Side-chain swaps in a nanobody against a halobacterial winged helix-turn-helix regulator

The target, a winged helix-turn-helix transcriptional regulator from Halobacteria (possibly one domain of it): MVSEDVRKLVGRKRTLEILELLSEQGTLNYSEIEDTINSSSETISTALKLLVSHGLVQRIEQSSRNVQYESTESGKRFLDTLEEIERILSD

The starting binder, a nanobody of 114 residues: QVQLVESGGGLVQAEGSLRLSCLVSGDVRLGNTMGWYRQAPGKQREFVARIALLLGIKYADSVRGRFTISKDNSKKTLYLQMGSLQPEDTAVYYCRLPWRDTYWGQGTQVTVSS

The two are predicted to dock like this:
């Protein structure tokens, strides 16, 4: 059975878009994510917290003024699995 | 050991068309995001087009409306259909796959004569 956490992850478009962006671009700070993802800062912040809490994104605090985000290996695998599911549906 | 091999380049007259192909080989699923970049002599490599699962398709402004990116998962191939070609499009075109590490192809030369 699909867990509620999995349902929240796959059911939130902005969460998946942020994960894809980080996998595509590498390490980004919040402003760089916000410039690309057309959404409120509350939505982006909530999505980042969700991604970090599940280990799909890691938050890198290099200093109090320099916080960056990047996808983890688990995050990249999550996206690869989603793409495989999409291939099944469009086959 | 992922390899990307571009083909389909060549010499074409202005206003002509070409279709570039990028064959992905190795033990990898065709990635969520793939793209085309180009490099003219003496210039930096520049973005042309990208196709992504969720973020969708993006084109550089200079090619919007003239180029179409697509992919065929069954053939593990990325395409770039180039129309209304101009001499400014002359460059080596590279395929990119940012899967785990970023992979680049060897490039294929496109030359557009006036």

The site lay on two helical stretches of the target, one bearing Leu16, Glu17, Glu20, Leu21, Ser23 and Glu24, the other Glu73, Lys76, Leu79, Asp80, Leu82, Glu83, Glu86 and Arg87, with Ile37 in a loop. Residues are numbered sequentially along each chain, without any antibody numbering scheme.

All structures and binding outcomes here were computed, and none was measured at the bench. Each variant was made from the best design so far, called the template, and compared with it. The first template was the starting nanobody, which the model could not place on the target with confidence.

1. A52Y was tried, and predicted binding dropped. The swap replaced a methyl group in CDR2 with a large phenolic ring. Neither design had a trustworthy placement on the target, so there were no contacts to explain the result. The starting design remained the template.

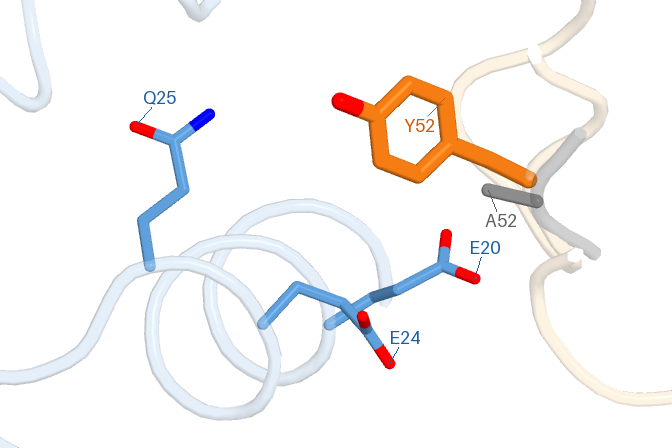
A52Y near the target's Glu20, Glu24 and Gln25, with the old side chain in gray, the new one in orange and target residues in blue, as in all the close-ups. Only one of the repeated predictions is pictured each time, with dashes for its possible hydrogen bonds; only those that persist from model to model count as bonds in the text.

2. G31E was examined, and it diminished modelled binding. It gave a flexible CDR1 glycine a negatively charged side chain. That could be unwelcome at an acidic site, but with both poses uncertain, repulsion was only a guess. The swap was dropped.

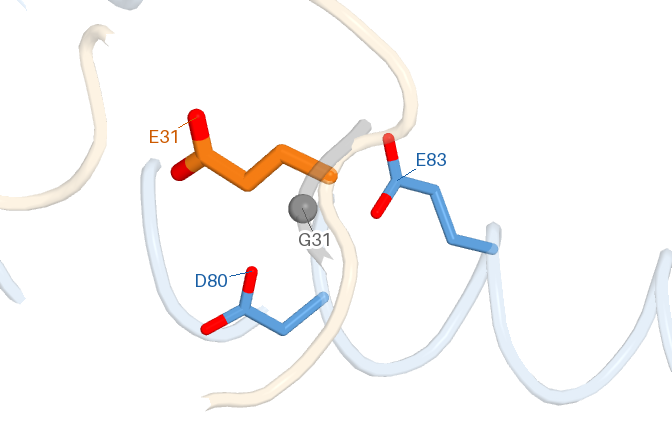
G31E with the target's Asp80 and Glu83.

3. After L30N+N32E, predicted binding was worse than the template's. These CDR1 swaps removed a hydrophobic side chain and added an acid. Again no reliable pose emerged, the effects of the swaps could not be separated, and neither was kept.

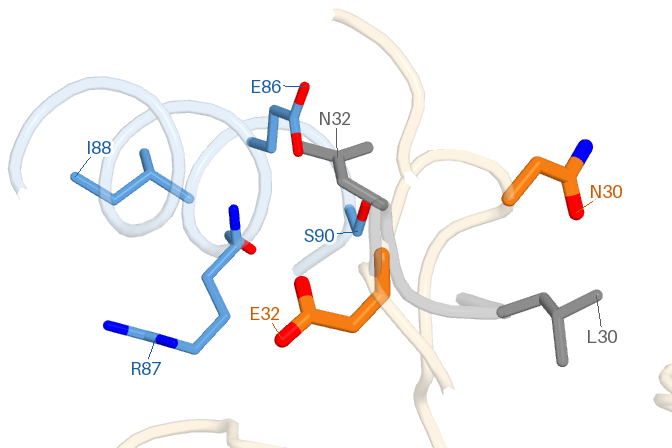
L30N+N32E with the target's Glu86, Arg87, Ile88 and Ser90, the old binder laid onto the new pose.

4. R100D made computed binding weaker. It turned a positive charge in CDR3 into a negative one, plausibly a poor match for a surface rich in carboxylates. The binder still had no settled position from which to check that idea, and Arg100 stayed.

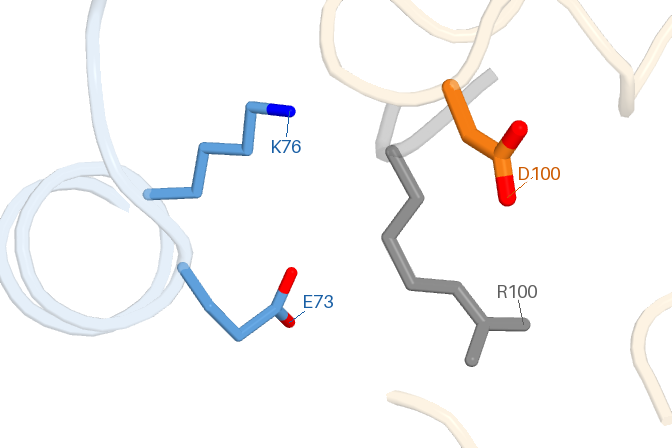
R100D with the target's Glu73 and Lys76.

5. For T33V+L53M, the predicted verdict was an improved binder, and the nanobody now took up a credible pose. Val33 in CDR1 rested against the target's Glu20 and Glu24. Met53 in CDR2 lay against the target's Leu82 and Glu83, while its backbone hydrogen-bonded to Glu20. Valine is shaped like threonine but has a methyl in place of the hydroxyl, and methionine is longer and more flexible than leucine. Either change might have improved the fit, and neither was tested alone. This variant became the template.

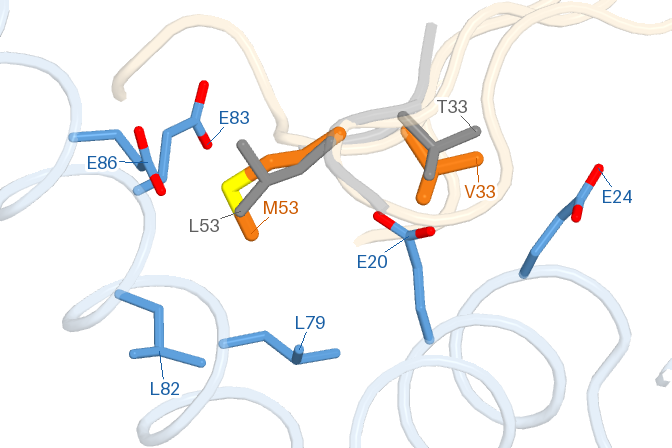
T33V+L53M with the target's Glu20, Glu24, Leu79, Leu82, Glu83 and Glu86.

6. Where R29Q was made, predicted affinity was about preserved. Arg29 in CDR1 had formed a salt bridge with the target's Glu84, but it also sat close to the like charge of the target's Arg87. Neutral Gln29 gave up the bridge and leaned against Arg87 instead. Losing both an attraction and a repulsion may have come out even. The template was unchanged.

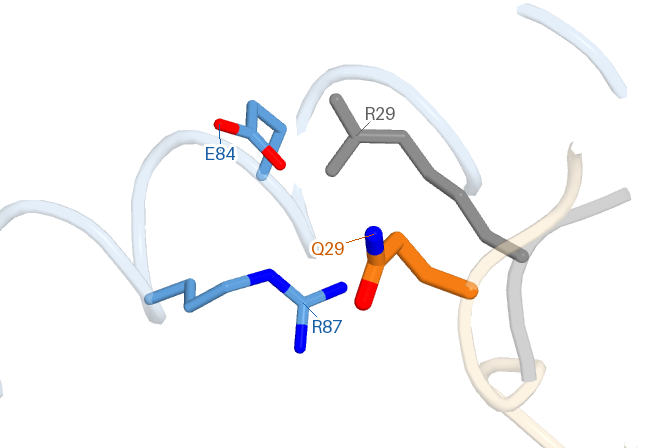
R29Q with the target's Glu84 and Arg87.

7. G31R+W99K was tried, and modelled binding fell sharply. In the template, Gly31 in CDR1 had just grazed the target's Glu83, and Trp99 in CDR3 had rested on the target's Asp80. Both swaps put a positive charge near an acid, yet the pose became unreliable. Arginine might have crowded a spot suited to glycine, but this pair alone could not show which swap was responsible. It was discarded.

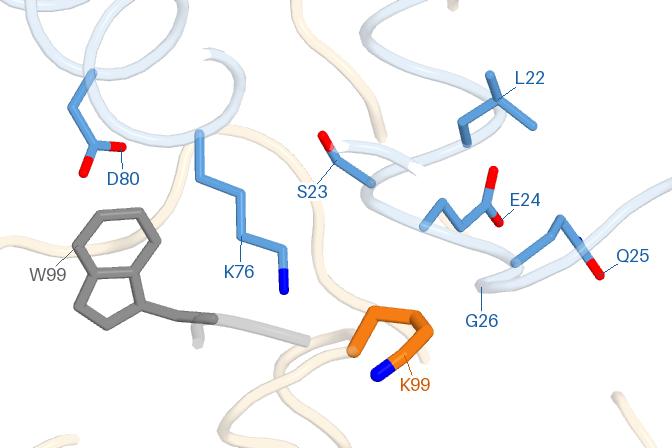
W99K with target residues including Glu24, Lys76 and Asp80, the variant laid onto the template's pose.

8. L54I+L55F was examined, and it greatly diminished predicted binding. In CDR2, Leu54 had touched the target's Leu16 and Glu20, and Leu55 had touched its Glu17, Glu20 and Leu21. Both had also hydrogen-bonded to Glu20 through the backbone. The swaps kept the loop hydrophobic, but the model could no longer dock it convincingly. Shape therefore seemed to matter, whether the trouble was isoleucine's branch beside the backbone or phenylalanine's bulk. Both leucines stayed.

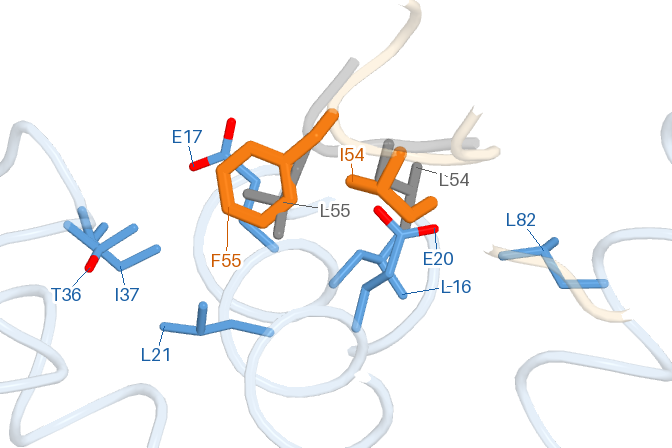
L54I+L55F with target residues including Leu16, Glu17, Glu20, Leu21 and Leu82.

9. After R50K+L54T, computed binding was far worse than the template's, and the pose was lost. Arg50 in CDR2 had made a salt bridge with the target's Glu24. Lysine keeps that charge but has less reach and lacks arginine's flat hydrogen-bonding head. Threonine offered less nonpolar surface to the target's Leu16 and, like isoleucine, branches beside the backbone. Either swap could have done the damage, and the pair was set aside.

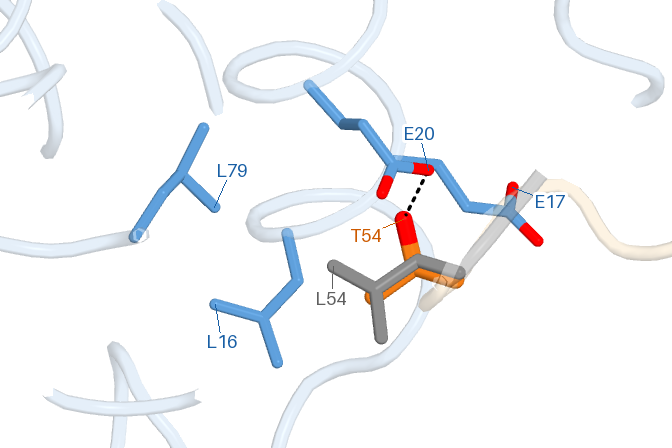
L54T with the target's Leu16, Glu17, Glu20 and Leu79.

10. A52H made predicted binding much weaker. Ala52 in CDR2 had only brushed the target's Glu20, and with histidine there the binder had no dependable placement. A light contact need not mean spare room: a ring here probably crowded the neighboring CDR2 backbone as it met Glu20. Alanine was retained.

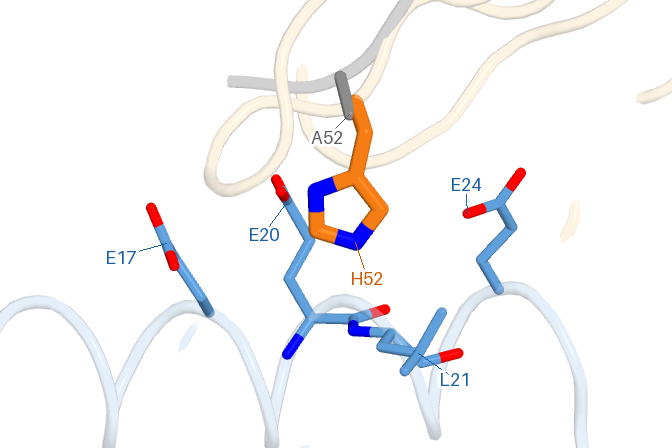
A52H with the target's Glu17, Glu20, Leu21 and Glu24, the variant laid onto the template's pose.

11. For L54Y, the modelled verdict was a better binder. Tyr54 kept the leucine's contacts with the target's Leu16 and Glu20, including the backbone hydrogen bond, and also reached Glu17 and Leu82. Elsewhere in the binder, Met53 gained contact with the target's Glu86, while Asn32 lost a backbone hydrogen bond to its Glu83. The broad ring probably helped by spanning leucines from both helical stretches without disturbing the CDR2 backbone. This variant became the template.

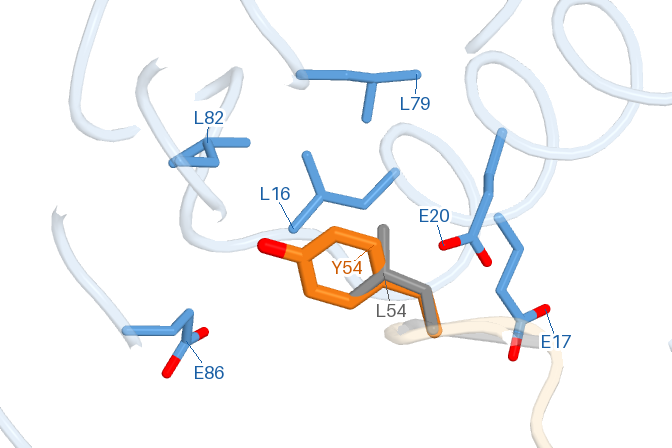
L54Y with the target's Leu16, Glu17, Glu20, Leu79, Leu82 and Glu86.

12. Where R100A was made, predicted affinity slipped. Arg100 in CDR3 had formed a salt bridge with the target's Glu73, though it also lay near the target's positively charged Arg77. Ala100 made no lasting contact, and the binder's Asn32 regained its backbone hydrogen bond to the target's Glu83. The lost bridge may have contributed to the decline in this template, although one swap could not show that it was essential. Arg100 was kept.

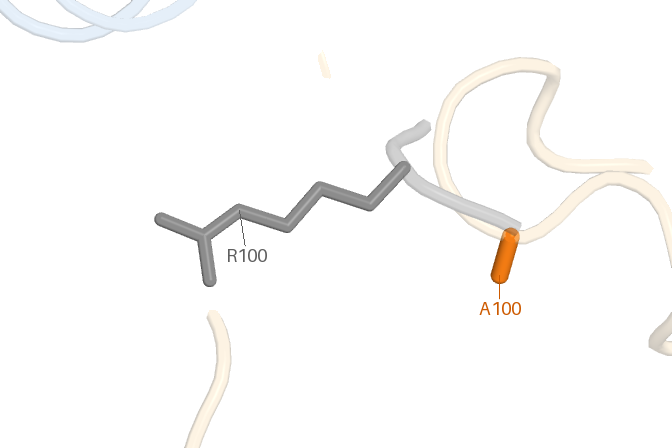
R100A, with the old binder laid onto the new pose and no target residue near enough to be drawn.

13. R29H+N32Y was tried, and binding rose, per the model. In CDR1, Arg29 had still been close to the like-charged Arg87 of the target, whereas His29, probably neutral, touched Arg87 and hydrogen-bonded to it. Asn32 had hydrogen-bonded to the target's Glu20 and touched Leu79. Tyr32 gave up that bond but spread across the target's Ser23, Leu79, Asp80 and Glu83. The binder's Pro98 lost contact with the target's Glu24. Relieved repulsion and wider ring contact were both plausible gains, and the pair went forward together as the template.

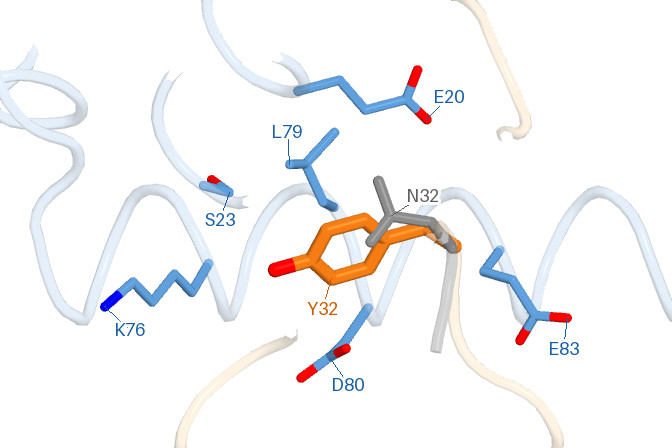
N32Y with the target's Glu20, Ser23, Lys76, Leu79, Asp80 and Glu83.

14. A52H was examined on this newer template, and it severely diminished predicted binding. Ala52 had again made only glancing contact with the target's Glu20, and histidine again left the pose in doubt. Together with the earlier tyrosine result, this suggested that the position had little room for a ring. The swap was rejected.

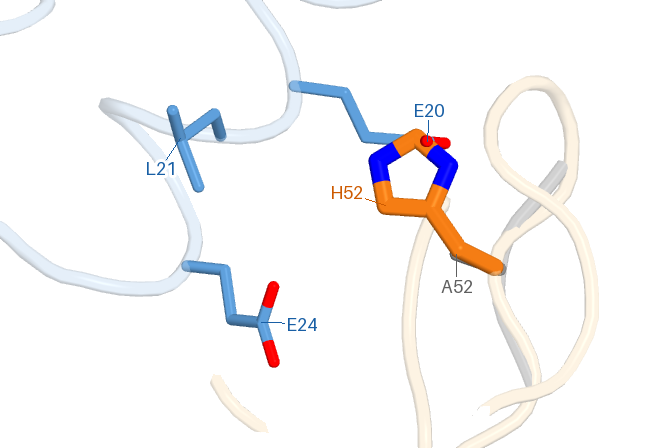
A52H with the target's Glu20, Leu21 and Glu24, the variant laid onto the template's pose.

15. After V33K, modelled binding was far worse than the template's. Val33 in CDR1 had sat against the target's Glu24, so lysine might have seemed a natural partner, but no convincing complex resulted. The position probably called for something compact. The binder's Arg50, which had paired with that same glutamate, may also have left little need for another charge. Valine stayed.

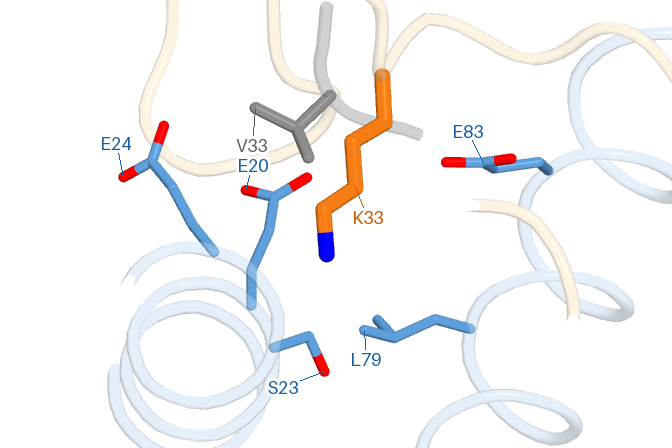
V33K with the target's Glu20, Ser23, Glu24, Leu79 and Glu83.

16. L55H made computed binding much weaker. His55 in CDR2 retained the leucine's contacts with the target's Glu17, Glu20 and Leu21 and its backbone bond to Glu20, and even added a hydrogen bond to Glu24. The binder's Trp99 lost its hydrogen bond to the target's Asp80. These contacts did not readily explain so large a fall, though a polar ring may have suited the target's Leu21 less well than leucine did. The template stood.

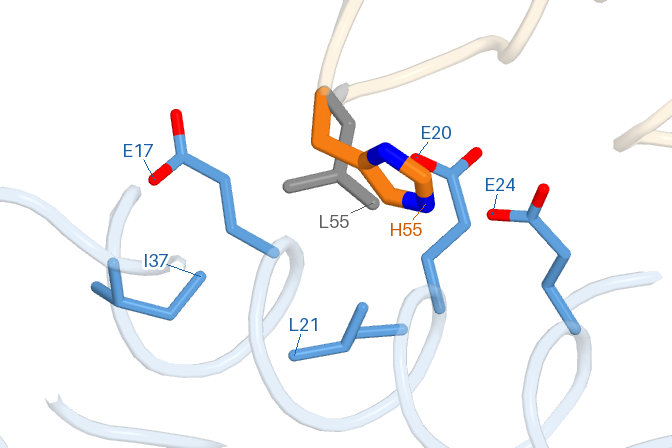
L55H with the target's Glu17, Glu20, Leu21, Glu24 and Ile37.

17. For W99K, the predicted verdict was an improved binder. Trp99 in CDR3 had lain against the target's Asp80 and hydrogen-bonded to it. Lys99 formed a salt bridge there instead, and the binder's Pro98 recovered its contact with the target's Glu24. A flexible positive side chain apparently suited this aspartate better than an indole ring. The result also cast suspicion on G31R in variant 7, although that template had been different. This variant became the template.

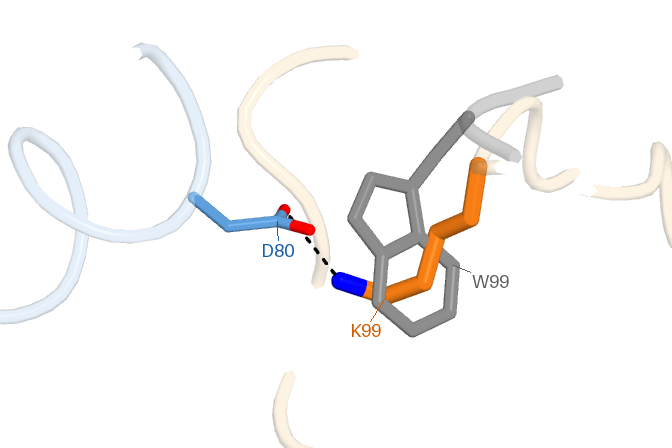
W99K with the target's Asp80.

18. Where V28A+R100G was made, expected affinity stayed about level. Position 28 in CDR1 had no persistent target contact as either valine or alanine. Gly100 only skimmed the target's Glu73 and Lys76, giving up the arginine's salt bridge to Glu73. The binder's Lys99 also went from a salt bridge with the target's Asp80 to simple contact. The contacts did not explain why these losses cost so little, but the Arg100 bridge was evidently dispensable here. The template was unchanged.

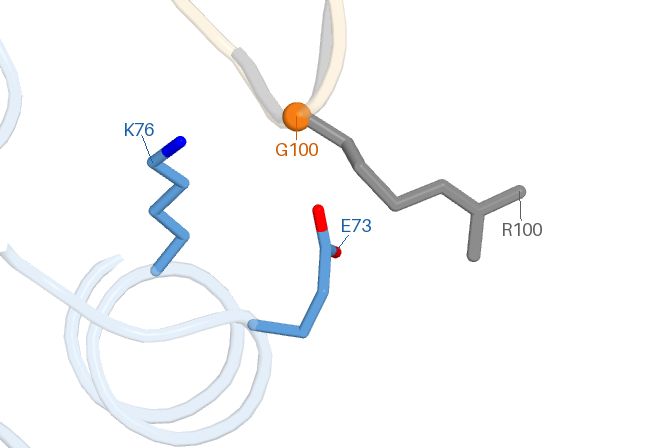
R100G with the target's Glu73 and Lys76.

19. M53R+R100G was tried, and predicted binding dropped. Arg53 in CDR2 kept methionine's backbone bond to the target's Glu20 and its contacts with Glu83 and Glu86. It added a salt bridge to Glu83 but no longer touched Leu82. Gly100 lost the bridge to the target's Glu73 and only grazed Lys76. Elsewhere, the binder's Tyr32 and Lys99 gained contact with the target's Glu20 and Asp80, respectively. Since R100G had been tolerated alongside V28A, losing nonpolar contact at position 53 was the likelier cause, though M53R was never isolated. Neither swap was kept.

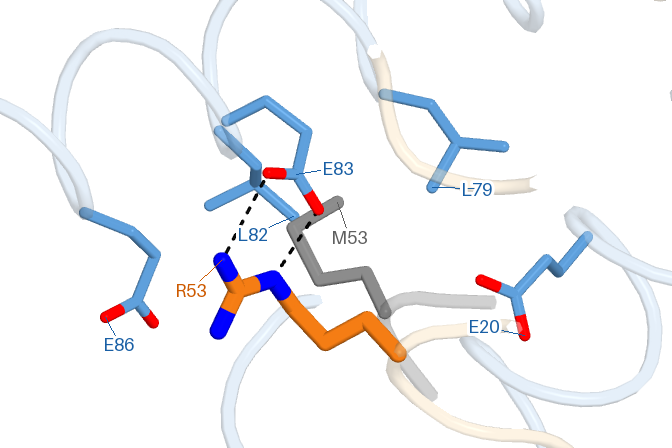
M53R with the target's Glu20, Leu79, Leu82, Glu83 and Glu86.

The best design overall was variant 17, carrying R29H+N32Y+T33V+L53M+L54Y+W99K. It was predicted to bind far better than the starting nanobody, with moderate confidence in the modelled interface.

Its sequence: QVQLVESGGGLVQAEGSLRLSCLVSGDVHLGYVMGWYRQAPGKQREFVARIAMYLGIKYADSVRGRFTISKDNSKKTLYLQMGSLQPEDTAVYYCRLPKRDTYWGQGTQVTVSS

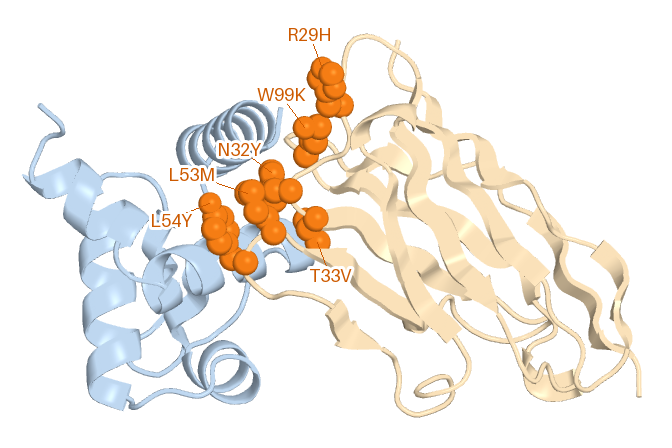
The whole final complex, with the target in pale blue, the binder in pale orange and the side chains that differ from the start as orange spheres.

Against this target, the predictions favored a largely nonpolar core anchored by CDR2. The backbones of binder residues 53 to 55 hydrogen-bonded to the target's Glu20, while their side chains covered its leucines: flexible Met53 at Leu82, aromatic Tyr54 across Leu16, Leu79 and Leu82, and aliphatic Leu55 at Leu21. CDR1 extended that surface with Tyr32 over the target's Leu79 and compact Val33 against its Glu24, and set His29 beside its Arg87. Of these side chains, only those at 54 and 55 and the valine at 33 were probed by single swaps that kept or disturbed the core directly, so the others rested on less certain evidence.

Positive charge was favored at particular spots. The binder's Arg50 paired with the target's Glu24, whose backbone also accepted a hydrogen bond from the binder's Arg96, and Lys99 paired with the target's Asp80. Arg100 paired with the target's Glu73, although the evidence that it was needed was mixed.

The predictions argued against rings at binder position 52, lysine at 33 and histidine at 55. More tentatively, they disfavored charged replacements for Gly31, added acids in CDR1 or CDR3, arginine at 53 and β-branched residues at 54. Acidic as the site was, the modelled binder gained from positive charge only where the side chain also fitted, and an extra salt bridge or hydrogen bond did not appear to make up for poorer cover of the target's leucines.